Student: Which surface of the target, phosphopantetheine adenylyltransferase from the Burkholderia cepacia complex, does this minibinder cover?
Target: MKKKQKTIGLIGGSFDPITLGHAHLFVEGGRMFDELHIVTGVNPSKKYLFSADEREALVRAVVADLSIQVPVHFHYLKDRLLIQLASDLGVTHLVRGIRSTEDFNYETQMERVNRKINPGISTVYLVPPAELSEVSSSTVKGLVGFEGWEQIVGQYVHPMVLKALAHKHIASQCKEV
Starting binder: MPTLIIYVIPLGYSDEKYKYRFRVYVRDDDGDYAKIYEKDFTFDDDDSLSKVFQFLFEKFIVAVKNGSDFSDLVKR

Here is the predicted structure of the unmutated complex.
């Protein structure tokens, strides 16, 4: 019987907030790999709607609802390249969602960097069904506050994420008074 | 609707050239995988890598956006 080499997937993102597109990546990653690492990025030069702790808590809560059958580990990434963390963890594959051809320039540059750091790690792109890939975290955030936004945004995020967005929206209105 | 999976596999650097294997699968709604593309590319500059990424992304991602489901290939 031919023994299969262990494969370990890593999915990184800001998750600000996590979307159903991200959840799809996590589900597919659990089907493709023997182990999954989910990495929440912290970029000091970026402004986030949710704190790093809030984002990771939402990621963990959504993942718990997904019934992934392989071990799942959670990490923060700060002041390091994703490929450097992946190397330390023994990851075999970086997993990325892709929804358009316009992302190819960024992905090319990242491959140039990654191969110099660890040429033993492959990148896997997942192109989800169109209905899951139409709306990014940035688009979700931009829809909050328009007439009927909860009905619209609720199509793209987990119910716990929708609740967190609503709570954040209410809190921001109180502070701006 | 099926999921498209694109592997980008660095195969090494020798003779001042980079070698990559690009492999594409379609995963159908039943969870079956079908390999629909595999090709090795060898090139000696970073513009060539960008052109290969552009070619593959346009070939497969545009097909998905235009409504190709590739389902017939998975059931073979």
């Amino acid at each position: 019987m031919k023994k299969k080499q262990k494969t370990i997937g890593l999915i990184g993102g800001s998750f600000d907030p996590i979307t159903l597109g991200h959840a799809h990546l996590f589900v597919e990653g659990g089907r493709m790999f023997d182990e999954l690492h989910i990495v929440t990025g912290v970029n000091p030069s970026k402004k986030y709607l949710f704190s790093a702790d809030e984002r990771e808590a939402l990621v963990r809560a959504v993942v718990a609802d997904l019934s992934i059958q392989v071990p799942v580990h959670f990490h923060y990434l700060k002041d390091r390249l994703l490929i450097q963390l992946a190397s330390d963890l023994g990851v075999t594959h970086l997993v990325r969602g892709i929804r358009s051809t316009e992302d190819f320039n960024y992905e090319t540059q990242m491959e140039r960097v990654n191969r110099k750091i660890n040429p033993g790690i492959s990148t896997v792109y997942l192109v989800p069904p169109a209905e899951l890939s139409e709306v990014s975290s940035s688009t979700v955030k931009g829809l909050v506050g328009f007439e009927g936004w909860e009905q619209i945004v609720g199509q793209y995020v987990h119910p716990m994420v929708l609740k967190a967005l609503a709570h954040k929206h209410i809190a921001s209105q109180c502070k701006e008074v | 609707m099926p999921t498209l999976i694109i592997y980008v596999i660095p195969l090494g650097y020798s003779d001042e050239k980079y070698k990559y294997r690009f492999r594409v699968y379609v995963r159908d709604d039943d969870g079956d995988y079908a390999k629909i593309y595999e090709k090795d590319f060898t090139f000696d500059d970073d513009d060539s890598l960008s052109k290969v990424f552009q070619f593959l992304f346009e070939k497969f991602i545009v097909a998905v956006k235009n409504g190709s489901d590739f389902s017939d290939l998975v059931k073979r």

Tutor: The binder's first strand pairs with target strand T123 to V127, while its first helix lies along the target helix bearing F104, E111, R112 and R115. All structures and binding outcomes here are computed, not measured.

Student: What does the first round, binder mutations D46P+Q54K, do?

Tutor: It ranks lower than the start. Proline stays against target R112 but gives up aspartate's salt bridges to R112 and R115, a plausible cost. Binder K54 touches target F104, as glutamine did.

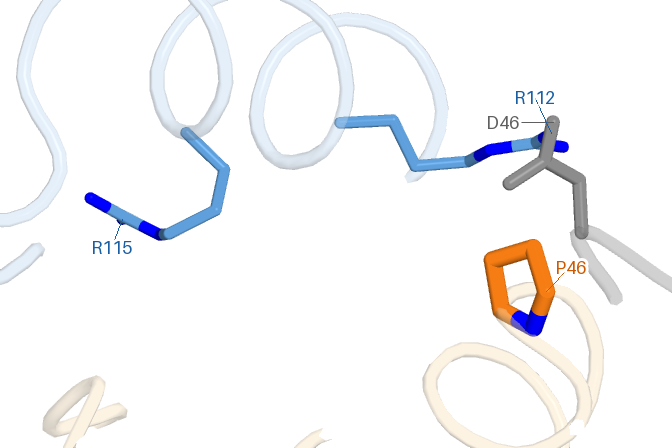
D46P beside target R112 and R115, with the old side chain gray, the new one orange and target residues blue. The close-ups each come from a single predicted structure, whose polar contacts are dashed; a bond that most other predictions lack is treated as absent in the text.

Student: And R27K+D46P+F57Y?

Tutor: The calculation disfavors it. Binder K27 keeps the salt bridge to target E28, but position 46 again loses its own. Tyrosine at 57 leaves target E107 and Y125 for V127. Their separate effects are unclear.

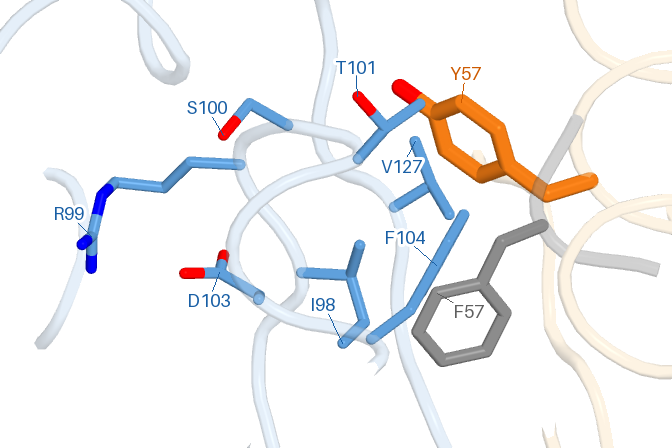
F57Y with target I98, T101, F104 and V127.

Student: What about D47E+L49E+F53L?

Tutor: Predicted affinity is far lower. Binder L49 rested on target T108 and E111; glutamate reaches R115 but sits near the like-charged E111. Binder L53 retains only target F104, and E47 makes no lasting contact.

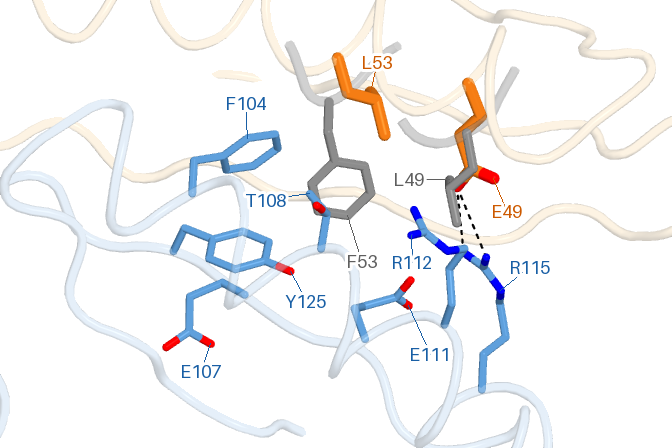
F53L and L49E with target F104, T108, E111 and R115.

Student: Next comes D46P+V74L.

Tutor: That ranks lower. Binder position 74 stays off the interface, so suspicion falls on position 46 losing its salt bridges, even though binder D47 now pairs with target R112.

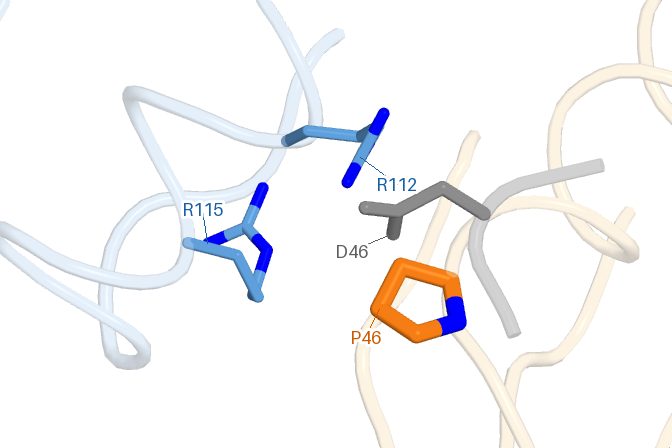
D46P with target R112 and R115.

Student: How does F53L+K75R fare?

Tutor: It is predicted to be harmless but no help, so the start remains the current lead. Leucine keeps target F104 and Y125 while releasing E107, T108 and E111, suggesting the ring is dispensable. Binder position 75 has no stable contact either way.

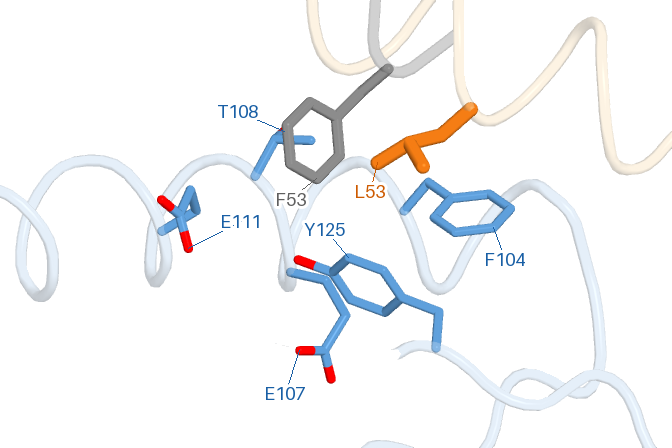
F53L with target F104, E107, T108, E111 and Y125.

Student: And I6L+F57Y?

Tutor: It is predicted to bind much more weakly. Binder L6 preserves backbone pairing with target Y125, but Y57 loses Y125 and E107. The added hydroxyl may suit this largely nonpolar spot poorly, though leucine could contribute.

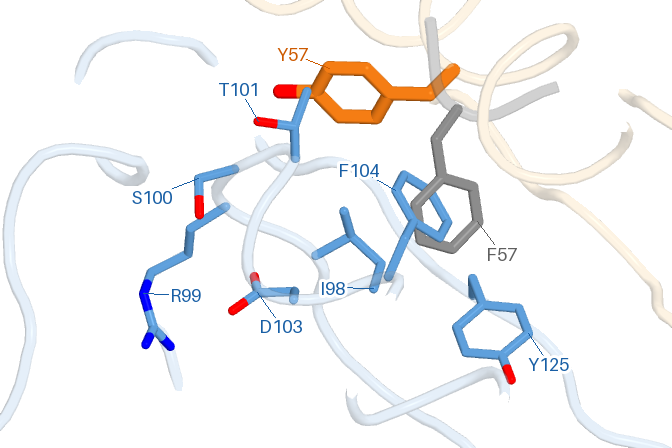
F57Y with target I98, S100, T101, F104 and Y125.

Student: What happens with D47W+L49E?

Tutor: The calculation strongly disfavors it. Binder W47 finds no steady partner. Binder E49 trades packing on target T108 and E111 for polar bonds to E111, R115 and T123, which may not repay the cost of partly burying a charge.

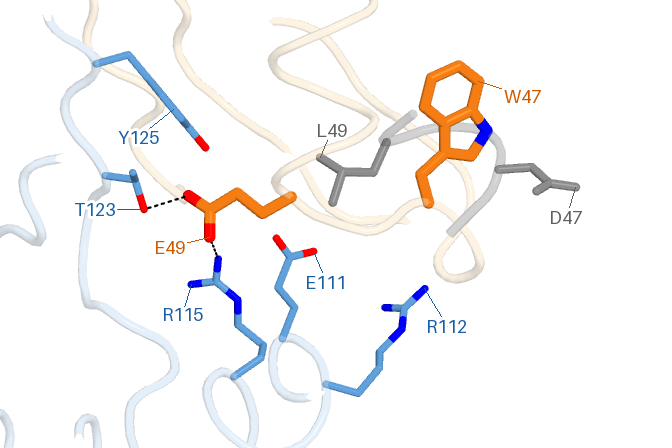
L49E and D47W near target E111, R112, R115 and T123, with the old binder overlaid on the new pose.

Student: And M1G+D46P?

Tutor: This ranks higher and becomes the current lead. Binder M1 leaned on target P129; glycine instead makes a backbone hydrogen bond to E131. Proline still sacrifices the salt bridges. Since earlier D46P combinations ranked lower, M1G may supply the gain, but it never appears alone.

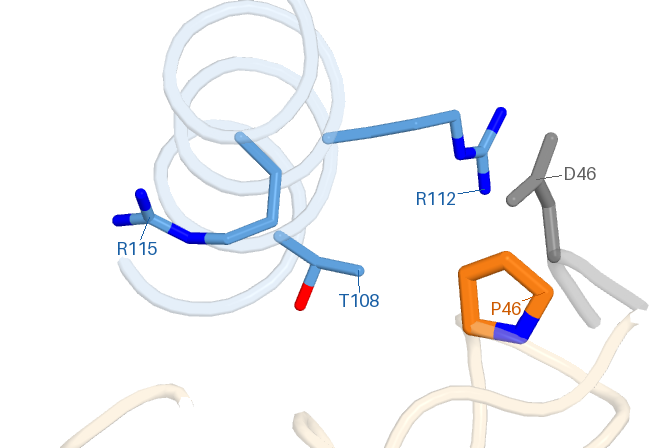
D46P with target T108, R112 and R115.

Student: Building on that, what about P2M+T3Y?

Tutor: Predicted affinity falls sharply. Binder position 2 only grazes the target either way. Binder T3 hydrogen-bonded to target H24; tyrosine instead spreads over E28, V127, P128, P129 and L132. That packing may not replace a well-placed polar bond, and losing proline could loosen the terminus.

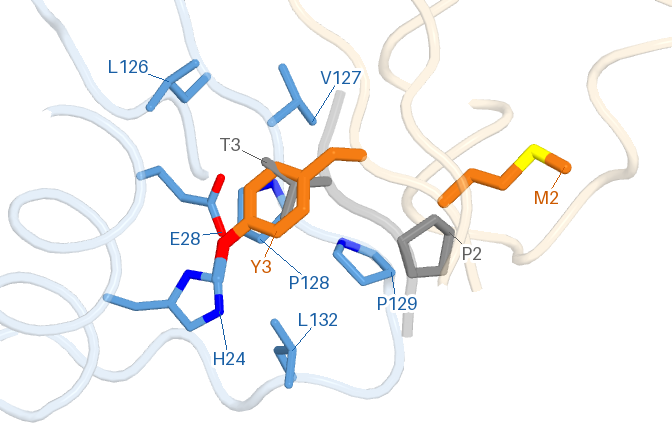
T3Y and P2M with target H24, E28, V127, P128, P129 and L132.

Student: Where does Y18A+F53L land?

Tutor: The calculation favors it, and both mutations carry forward. Binder Y18 was barely engaged, and L53 keeps target F104 and Y125. Nearby, binder Y13 and Y20 gain contacts with target R115, so trimming position 18 may let them settle.

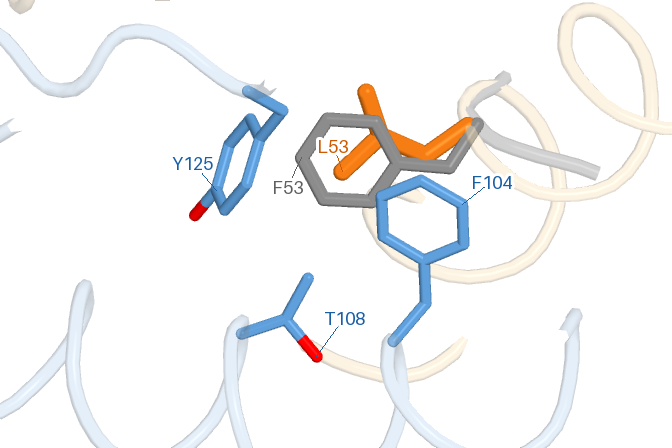
F53L with target F104, T108 and Y125.

Student: And E16G+L49M+Q54K?

Tutor: It is predicted to bind more tightly and becomes the current lead. Binder M49 adds target E111 to its T108 contact, perhaps through its flexible reach. Binder K54 keeps glutamine's packing on target T101 and F104 and its hydrogen bond to N105. Position 16 stays clear of the target. No mutation earns sole credit.

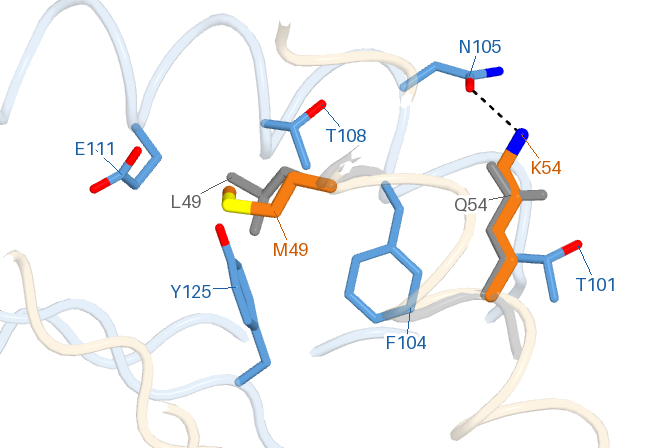
Q54K and L49M with target T101, F104, N105, T108 and E111.

Student: How about L4H+K54Y?

Tutor: It ranks far below the current lead. Binder H4 still pairs with target V127, though it is a more polar neighbor for valine. Binder Y54 keeps target F104 but loses T101 and the N105 hydrogen bond, perhaps being too rigid.

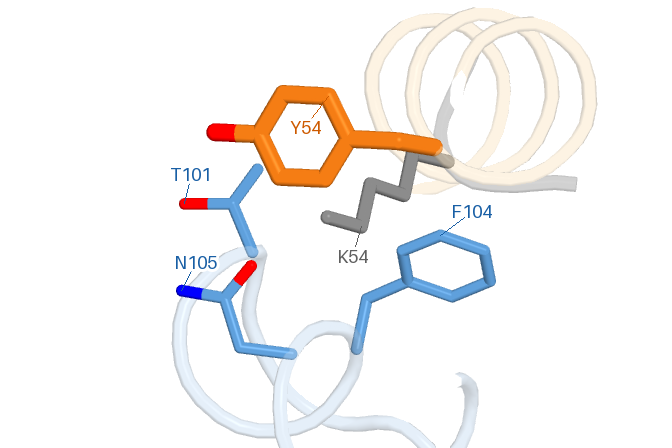
K54Y with target T101, F104 and N105, the old binder overlaid on the new pose.

Student: And L4F+G12P+K54Q?

Tutor: This is predicted to be very harmful. Binder G12 made a backbone hydrogen bond to target R115, which disappears with proline, a residue that restricts backbone shape. Binder Q54 loses target N105, while F4 stays on V127.

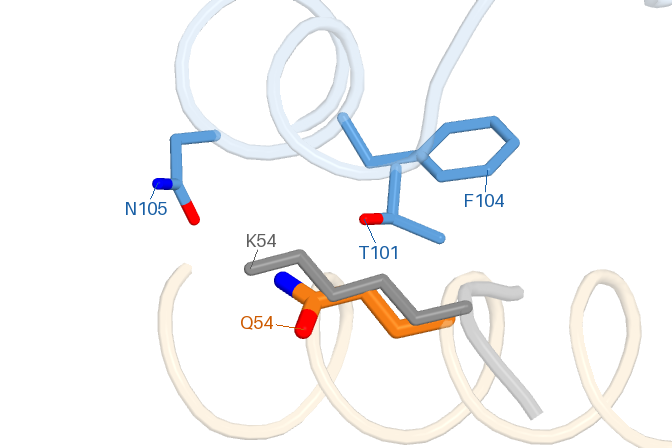
K54Q with target T101, F104 and N105.

Student: What does G12W+F57S do?

Tutor: Predicted affinity is much lower. Binder F57 covered target I98 through T101, F104 and V127; serine reaches only F104, probably leaving a hollow. Binder W12 also loses the backbone bond to target R115.

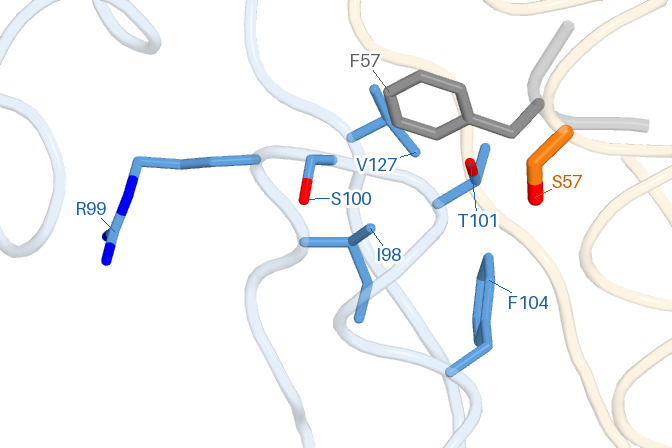
F57S with target I98, R99, S100, T101, F104 and V127.

Student: And L4M+K54N?

Tutor: The pair is disfavored by the calculation. Binder M4 keeps leucine's contacts with target V127. Binder N54 holds only target T101, apparently too short for F104 and N105.

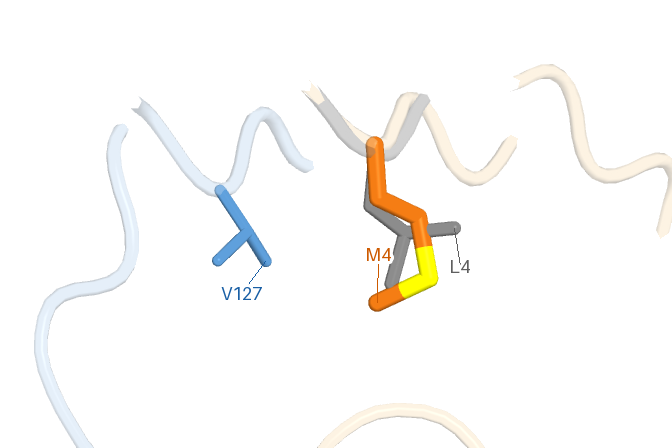
L4M with target V127.

Student: What about I5V+L11F+L53I?

Tutor: It ranks lower. Binder V5 keeps target L126 but loses M32. Binder F11 only brushes target R115, like leucine, and I53 retains F104 and Y125. Binder K54 loses its bond to target N105, possibly because the branched isoleucine shifts the helix.

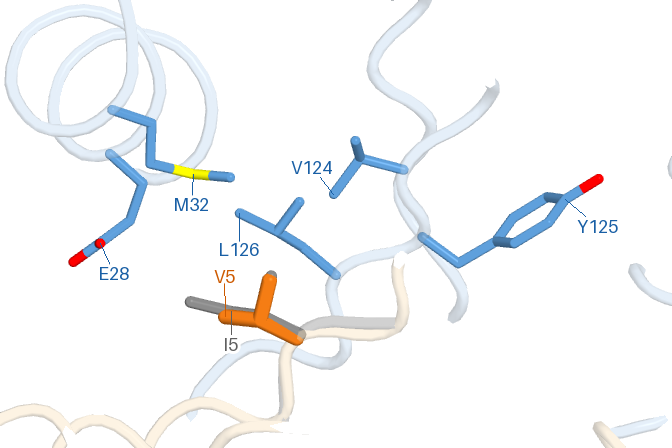
I5V with target M32, V124 and L126.

Student: And I5V+S50A?

Tutor: Predicted affinity is essentially unchanged, so the current lead stays. Binder V5 again loses target M32, while A50 keeps T108 and adds F104. Either both mutations are mild or they offset each other.

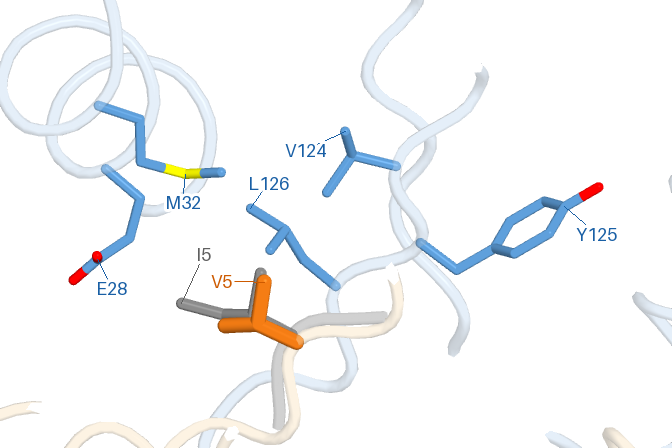
I5V with target E28, M32, Y125 and L126.

Student: Which design is best overall?

Tutor: The one carrying M1G+E16G+Y18A+D46P+L49M+F53L+Q54K. It ranks far higher than the start, and its predicted interface is confident.
Final binder: GPTLIIYVIPLGYSDGKAKYRFRVYVRDDDGDYAKIYEKDFTFDDPDSMSKVLKFLFEKFIVAVKNGSDFSDLVKR

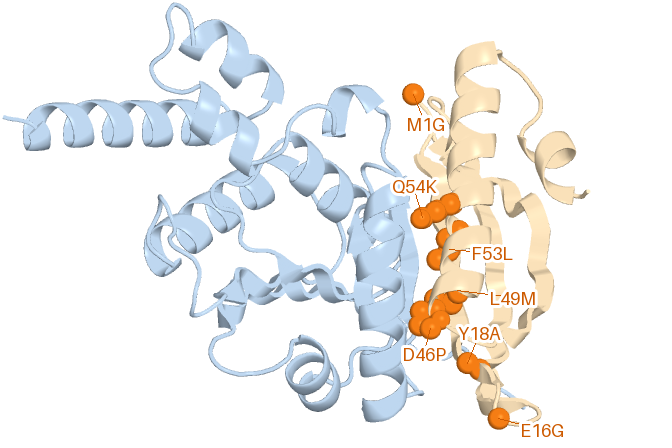
The final complex, target pale blue and binder pale orange, with side chains that differ from the start as orange spheres.

Student: So what does this target want from a binder?

Tutor: The predictions favor a strand whose positions 4, 6 and 8 pair with target V127, Y125 and T123, with nonpolar side chains at 4 and 5. Around it, they favor glycine at 1 reaching target E131, threonine at 3 for H24, and glycine at 12 and tyrosine at 20 for R115.

On the binder's helix, they favor phenylalanine at 57 over target I98 and F104, leucine or phenylalanine at 53, methionine or leucine at 49 against T108, and a long, flexible hydrogen-bond donor at 54 for N105.

They disfavor designs with glutamate at 49, tyrosine or serine at 57, tyrosine at 3, proline or tryptophan at 12, or tyrosine or asparagine at 54. Each came with other mutations, so these preferences remain inferences.